Minibinder design against cyanobacterial PixI

The target is PixI, a cyanobacterial positive phototaxis protein, and the sequence used may be one domain of it. The site combines largely hydrophobic strand residues with neighbouring loops. All structures and binding effects described here come from computer prediction, not from the laboratory.

Target sequence: MESTMDNQSNLSFSINKDTTSSQASQFLRFVLLPDTNLMVSLSQIAAVLKIPFGKIVPVPDMPSWVMGVYNWRGEIVWMIDLGQLLGFTPWYEQSVTASNHKAVVIHPSNQNLKTLSTGELVGLVVSDVQDIEMCHTDNLHSPPASAITPELAPFLRGYWIKDNGEIIVTVDGDSIFAAMPRE

Starting binder, 68 residues: PSVKELRRRLKRPEDAREVMYEFFREMKNGEGVDSEEAYELLSKVQKLAGRKEYLRLLREVFRELKRQ

Here is the predicted structure of the unmutated complex.
Amino acid sequence: MESTMDNQSNLSFSINKDTTSSQASQFLRFVLLPDTNLMVSLSQIAAVLKIPFGKIVPVPDMPSWVMGVYNWRGEIVWMIDLGQLLGFTPWYEQSVTASNHKAVVIHPSNQNLKTLSTGELVGLVVSDVQDIEMCHTDNLHSPPASAITPELAPFLRGYWIKDNGEIIVTVDGDSIFAAMPRE
Amino acid sequence: PSVKELRRRLKRPEDAREVMYEFFREMKNGEGVDSEEAYELLSKVQKLAGRKEYLRLLREVFRELKRQ
Repeated sequence: MESTMDNQSNLSFSINKDTTSSQASQFLRFVLLPDTNLMVSLSQIAAVLKIPFGKIVPVPDMPSWVMGVYNWRGEIVWMIDLGQLLGFTPWYEQSVTASNHKAVVIHPSNQNLKTLSTGELVGLVVSDVQDIEMCHTDNLHSPPASAITPELAPFLRGYWIKDNGEIIVTVDGDSIFAAMPRE
Repeated sequence: PSVKELRRRLKRPEDAREVMYEFFREMKNGEGVDSEEAYELLSKVQKLAGRKEYLRLLREVFRELKRQ
């Protein structure tokens, strides 16, 4: 019996193409104040950084939630105050018990679609970074109306209610890139 | 070139692109940058070139530096 499959998989044909239909996706969980659990697709994450205070270089004439730029491994990365962008607590209103920004560096999902802006990166400054979550995308629910503020609405992908009752807000990384200042 | 040197070289709107490119190139190369001096330099660029040109140059310079 074993040898039969070897022959017909000459088309191996199918093996890889058809077997990539995983419905589960990985997300990086993080925290914004007050008491808000969020996550973003791991497929858009390039890095998680700790950036010493003072190392983000401010750039004039940007929205207040644009903190500036940071040099990461020879790449200039825009850094944004995600709390401020989404209508939560800005980083500068938070406790000074830490000496570093926590940041999640993301890239566009269309980066592998021949987009030649190429390696575009944005760093999301957050209150804390937590664990990787496994979530079936079918389990993402539409945001409840009471959770939708004008600031948050453009960036919501959905939310996940875990078995333990926790609610985790899912952020659309591409919507963040769409919000970055342009011409 | 130091940020102070770049600031002195920035005299006319036409100087803006080269000054911005040199600044971000030095930043990319890992040199420490005083945040206040950097902000003052970039603010001067914005004032000399105007907001629209300043924003255009930011994108153009970042794109050019990525190709290297």

At the start, the binder's second helix lies against target Val57, Val69 and Ile76. Its third helix covers the target loop from Pro58 to Asp61, and its fourth reaches from that loop to Glu75, Trp78 and Arg182. Each variant is built on the best design so far and compared with it.

The predicted verdict on p.Phe24Tyr/p.Val33Phe/p.Tyr54Val is greatly reduced binding. No reliable pose emerges, so only the old contacts offer clues. Binder Phe24 packs against target Ile76, and binder Tyr54 rests on target Pro60 and hydrogen-bonds to its backbone, a bond valine's side chain cannot make. Loop position 33 has no stable contact to lose, and any of the substitutions could contribute.

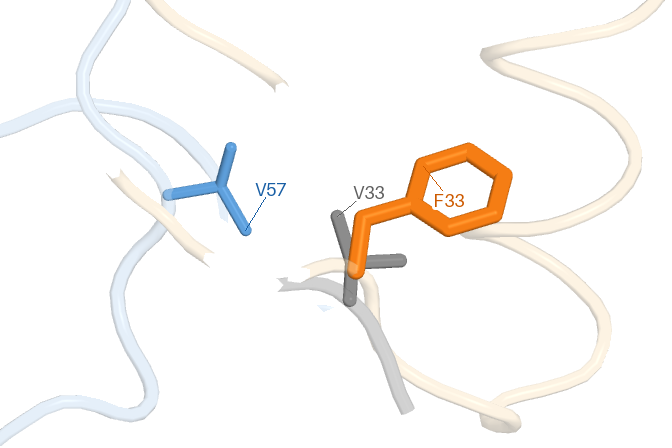
Binder p.Val33Phe near target Val57, overlaid on the earlier pose, with the old side chain gray, the new one orange and target residues blue. Each close-up shows one of several predicted models, with close polar atoms joined by dashes; the discussion ignores those that don't recur across predictions.

Once p.Arg51Lys/p.Phe62His is made, the modelled interaction is severely undermined. Both positions lie in the fourth helix. Lys51 still touches target Asp61 but lacks arginine's salt bridge. His62 hydrogen-bonds to target Trp78 but gives up phenylalanine's packing against Val69 and Ile76. A polar ring may suit this hydrophobic patch poorly, though its effect cannot be separated from the lost salt bridge.

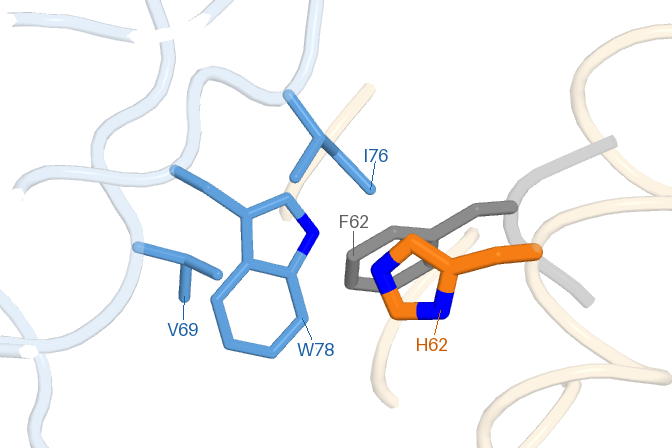
Binder p.Phe62His with target Val69, Ile76 and Trp78.

In the event of p.Gln46Thr/p.Lys66Arg, affinity is expected to decrease. Thr46, in the third helix, keeps the hydrogen bond to target Asp61 and adds packing there. In the fourth helix, the salt bridge from Lys66 to target Glu75 disappears, and Arg66 only grazes Glu75, Thr118 and Gly119. Binder Arg51 and Tyr54 gain contacts with Asp61, so the contacts give no clear account of the decline.

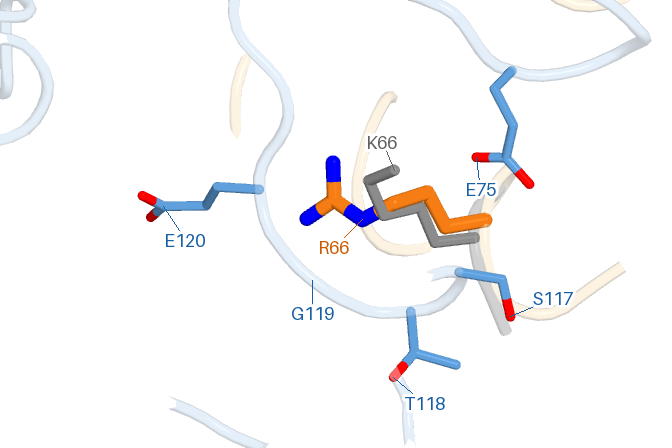
Binder p.Lys66Arg with target Glu75 and the stretch from Ser117 to Glu120.

The binder with p.Tyr39Ala/p.Arg51Lys is predicted to bind far less avidly than the best design so far. Tyr39, in the third helix, spans target Pro58, Val59 and Pro60, whereas alanine reaches only Pro58. Aromatic rings pack well on prolines, so uncovering this loop is plausibly costly. Lys51 also again fails to form the salt bridge to target Asp61.

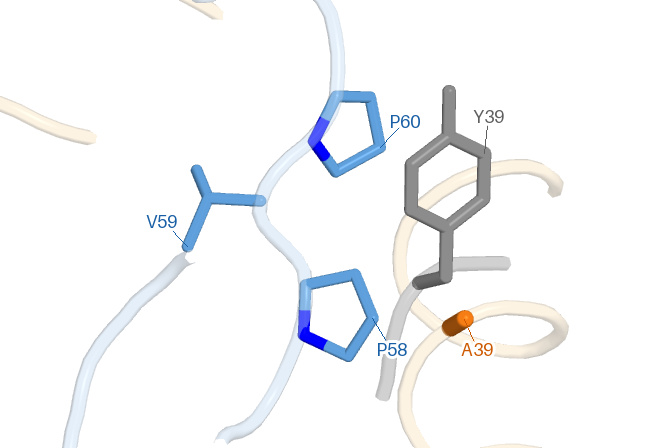
Binder p.Tyr39Ala with target Pro58, Val59 and Pro60.

The computed verdict on p.Val33Asp/p.Leu55Met/p.Leu58Lys is much weaker binding. Position 33 still has no lasting contact, and position 55 in the fourth helix only brushes the target, before and after. Nearby, Leu58's packing on target Val59 gives way to a hydrogen bond from lysine to the Asp61 backbone. Binder Phe62 also loses target Val69, and binder Lys28 loses its bond to target Asn71. A charge in a hydrophobic part of the interface is a likely cause.

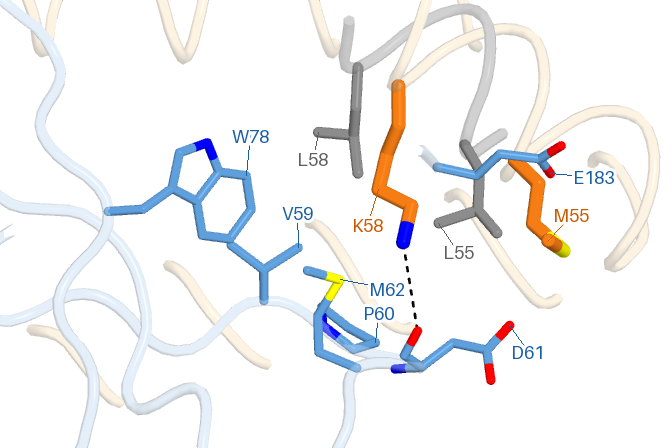
Binder p.Leu55Met/p.Leu58Lys with target Val59 to Met62, Trp78 and Glu183.

Once p.Met27Ala/p.Leu58Val is made, the predicted interaction is badly undermined, and the binder cannot be placed with confidence. Met27, in the second helix, normally packs on target Val57 and Val69, and binder Leu58 on target Val59. Both replacements are shorter, and together they may leave too little hydrophobic surface to seat the helices.

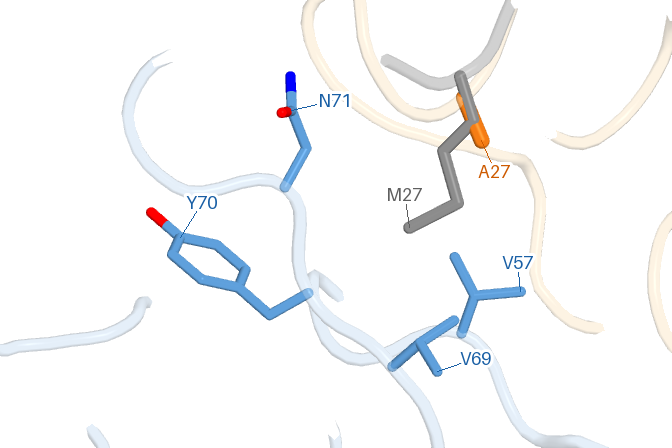
Binder p.Met27Ala, overlaid on the earlier pose, with target Val57, Val69, Tyr70 and Asn71.

With p.Leu42Met/p.Ser43His, computed affinity drops sharply. In the third helix, Leu42 packs on target Val59 and Pro60, while methionine keeps only Pro60. His43, like the serine before it, hardly reaches Pro60. Branched leucine may fit the loop better, but this small contact change does not fully explain so large a drop.

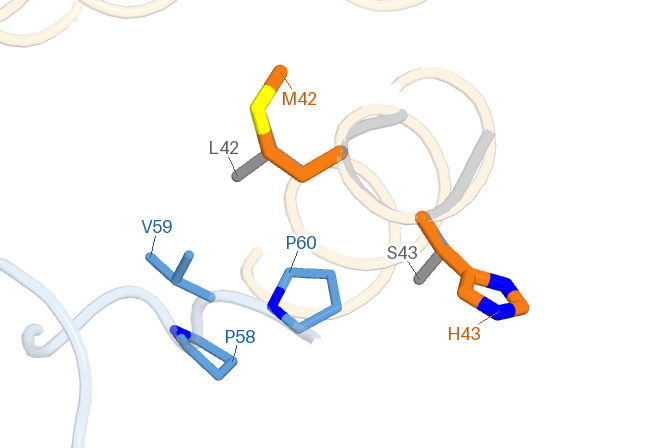
Binder p.Leu42Met/p.Ser43His with target Pro58, Val59 and Pro60.

The binder with p.Ser35Gly/p.Lys66Arg is expected to bind more avidly, and it becomes the best design so far. In the third helix, Gly35 gives up serine's hydrogen bond to the target Gly54 backbone and only skims Pro58. Arg66 trades the salt bridge with target Glu75 for packing on Gly119 and Glu120, and binder Tyr54 adds packing on target Asp61. Since Arg66 also appears in a weaker variant, its value may depend on the accompanying substitution. Both substitutions are carried forward.

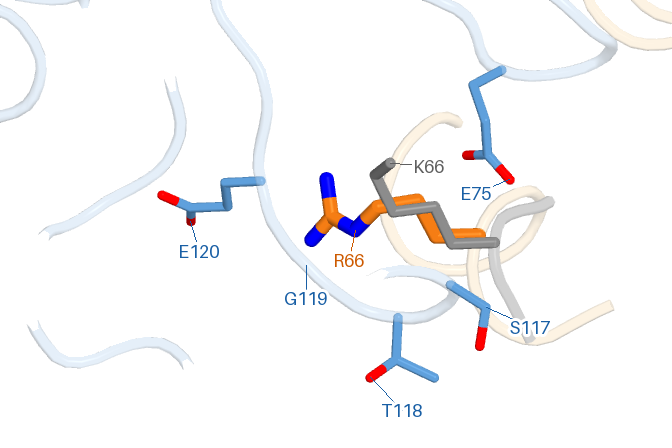
Binder p.Lys66Arg with target Glu75, Ser117, Thr118, Gly119 and Glu120.

For p.Phe24Leu/p.Arg51Glu/p.Arg66Asn, the predicted verdict is a large loss of binding. Leu24 retains the packing on target Ile76. Asn66 keeps target Gly119, loses Glu120 and hydrogen-bonds to the Ile76 backbone. Glu51 puts a negative charge beside target Asp61, and turning a salt bridge into repulsion is the most plausible explanation.

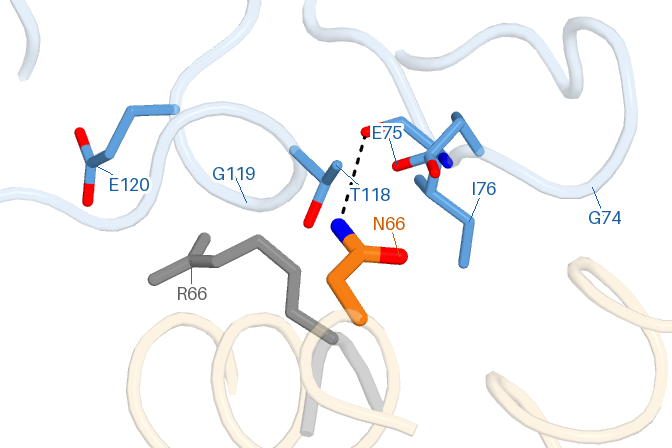
Binder p.Arg66Asn with target Gly74 to Ile76 and Thr118 to Glu120.

Once p.Phe23Ile/p.Arg51Trp/p.Arg66Leu is made, the modelled interaction is greatly weakened, with no dependable pose. Phe23, in the second helix, has only marginal contact with target Val57 and may instead support the binder's fold. The other substitutions remove positive charges near target Asp61 and Glu120. Tryptophan cannot form the salt bridge, but without a pose the cause remains uncertain.

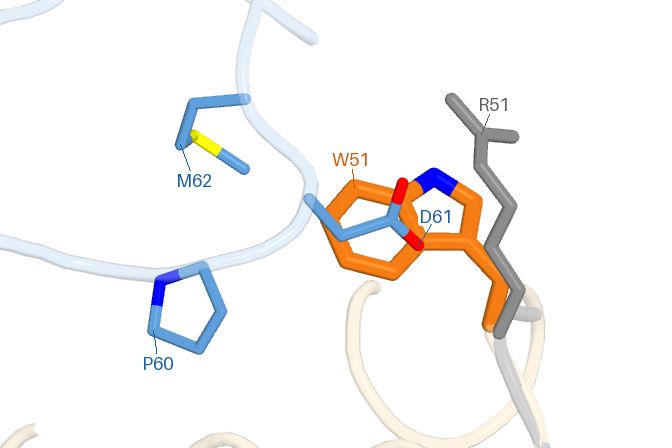
Binder p.Arg51Trp, overlaid on the earlier pose, with target Pro60, Asp61 and Met62.

In the event of p.Phe24Tyr/p.Ser43Tyr/p.Gln46Ser, affinity is predicted to fall steeply. The binder sits differently, with position 24 moving from target Ile76 to Val57. Tyr43 now packs on target Pro60, as does Ser46, which lacks glutamine's hydrogen bond and packing with Asp61. Tyr24 has now appeared in two much weaker variants, so its hydroxyl may be unwelcome near Ile76, although neither isolates it.

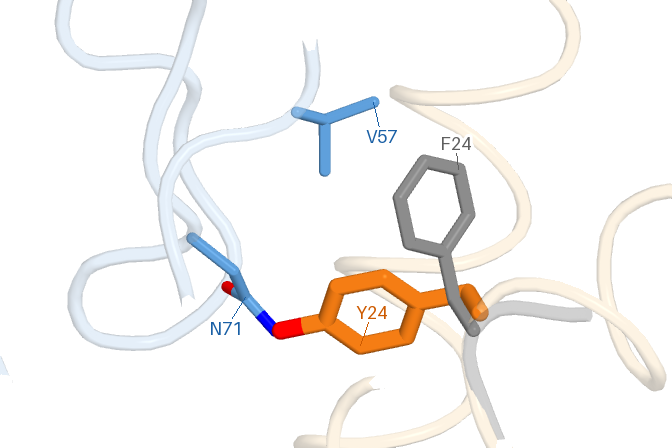
Binder p.Phe24Tyr with target Val57 and Asn71, the old binder overlaid on the new pose.

The binder with p.Phe24Met/p.Lys28Gln should, by prediction, bind less avidly than the best design so far. Met24 holds no consistent contact where phenylalanine packs on target Ile76. Also in the second helix, Gln28 hydrogen-bonds to the target Gly74 backbone but loses lysine's packing on Gly74 and Ile76 and the backbone bond to Asn71. Thinner coverage of Ile76 probably outweighs a new contact between binder Val33 and target Val57.

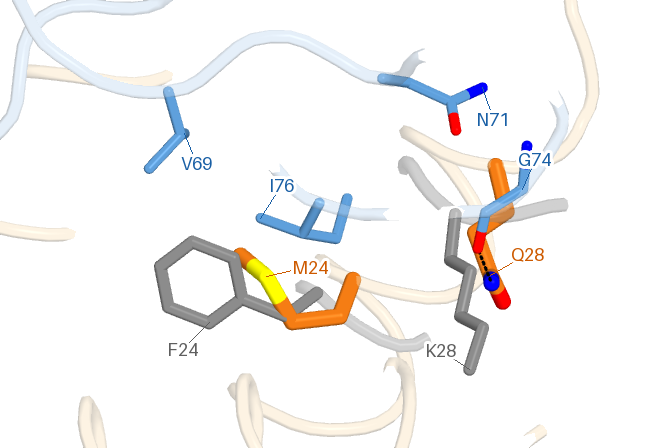
Binder p.Phe24Met/p.Lys28Gln with target Val69, Asn71, Gly74 and Ile76.

The modelled verdict on p.Phe23Tyr/p.Arg51Lys/p.Leu55Tyr is markedly reduced binding. Tyr23 remains at the fringe of target Val57. Tyr55 reaches much further than leucine, hydrogen-bonding to the target Asp61 backbone and packing on Met62, Pro181, Arg182 and Glu183. Lys51, however, loses the salt bridge and scarcely meets Asp61. Added contacts evidently need not improve a design, and the missing arginine is a recurring suspect.

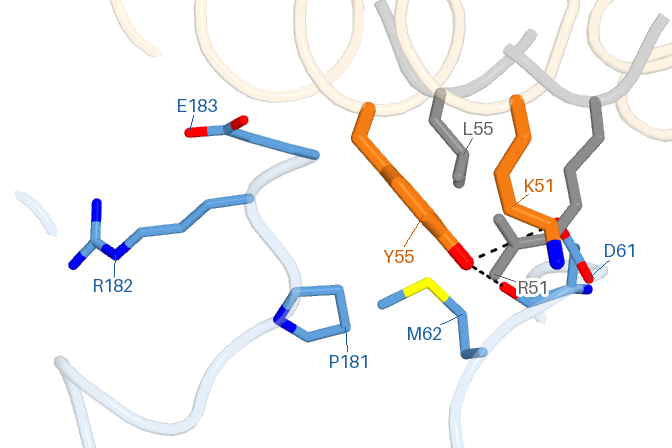
Binder p.Arg51Lys/p.Leu55Tyr with target Asp61, Met62 and Pro181 to Glu183.

Once p.Glu26Met/p.Met27Leu/p.Phe62Leu is made, the predicted interaction is strengthened, and all three substitutions enter the best design so far. Position 26, in the second helix, makes no persistent contact in either form. Leu27 keeps the backbone hydrogen bond to target Asn71 but loses packing on Val57, Val69 and Tyr70. Leu62 loses target Val69 but, unlike histidine, still covers both Ile76 and Trp78. Binder Lys28 shifts its hydrogen bonding from target Asn71 to the Gly74 backbone, and binder Arg59 gains a bond to the target Glu183 backbone. The helices may settle better, but no single substitution can be credited.

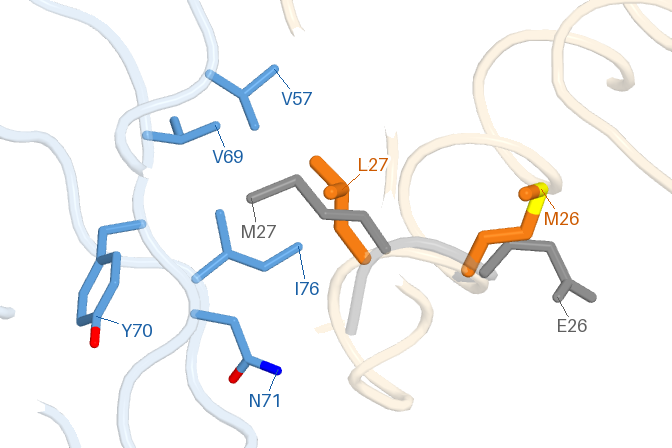
Binder p.Glu26Met/p.Met27Leu with target Val57, Val69, Tyr70, Asn71 and Ile76.

In the event of p.Tyr39Trp/p.Leu42Arg, affinity is expected to decrease. Both positions leave the target's Pro58 to Pro60 loop as the binder takes another pose. Trp39 hydrogen-bonds to target Ser142 and packs on it and on Pro143, Ile148, Ala153 and Leu156. Arg42 touches target Ala153 and bonds to the Leu156 backbone. The larger ring, the new charge or both may fit the original hydrophobic loop poorly.

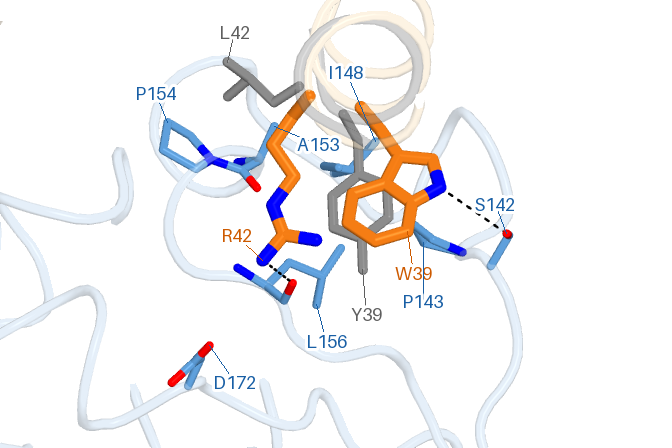
Binder p.Tyr39Trp/p.Leu42Arg with target Ser142, Pro143, Ile148, Ala153, Leu156 and nearby residues, the old binder overlaid on the new pose.

The best design overall carries p.Glu26Met/p.Met27Leu/p.Ser35Gly/p.Phe62Leu/p.Lys66Arg. It is predicted to bind far better than the starting binder, and its interface is modelled with confidence.

Final binder: PSVKELRRRLKRPEDAREVMYEFFRMLKNGEGVDGEEAYELLSKVQKLAGRKEYLRLLREVLRELRRQ

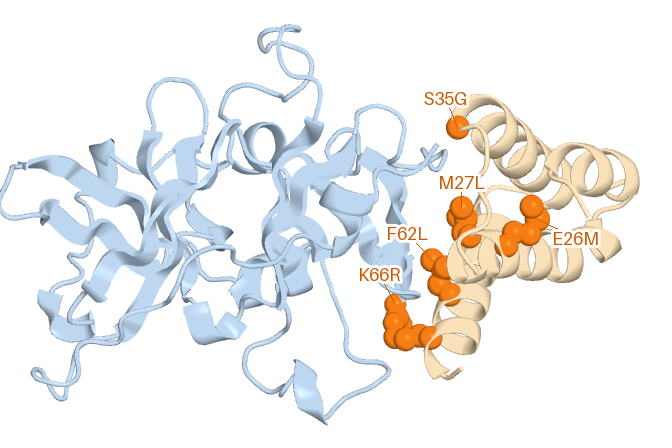
The final complex, with the target pale blue, the binder pale orange and side chains that differ from the start as orange spheres.

The predictions favor hydrophobic coverage of two target patches, although every inference rests on substitutions made in combination. The Pro58 to Pro60 loop is best served by binder Tyr39, Leu42, Tyr54 and Leu58, and Ile76 and Trp78 by binder Phe24, Lys28, Leu58 and Leu62. Around these, the favored design has Arg51 paired with target Asp61, Leu27 bonded through backbone to target Asn71, and Arg59 bonded to the backbone of target Arg182 and Glu183. It also has Met26 and Gly35, which have little or no target contact, and Arg66, which packs on target Thr118.

Every variant that replaces binder Arg51 is predicted to bind much worse, even with lysine. The predictions also disfavor very short side chains at binder positions 27 and 39, replacing Tyr54 or Leu58 with valine, and polar or charged groups at 24, 42, 58 and 62. Favoring arginine at 51 and well-fitting hydrophobic residues on the two patches appears to count for more than adding contacts.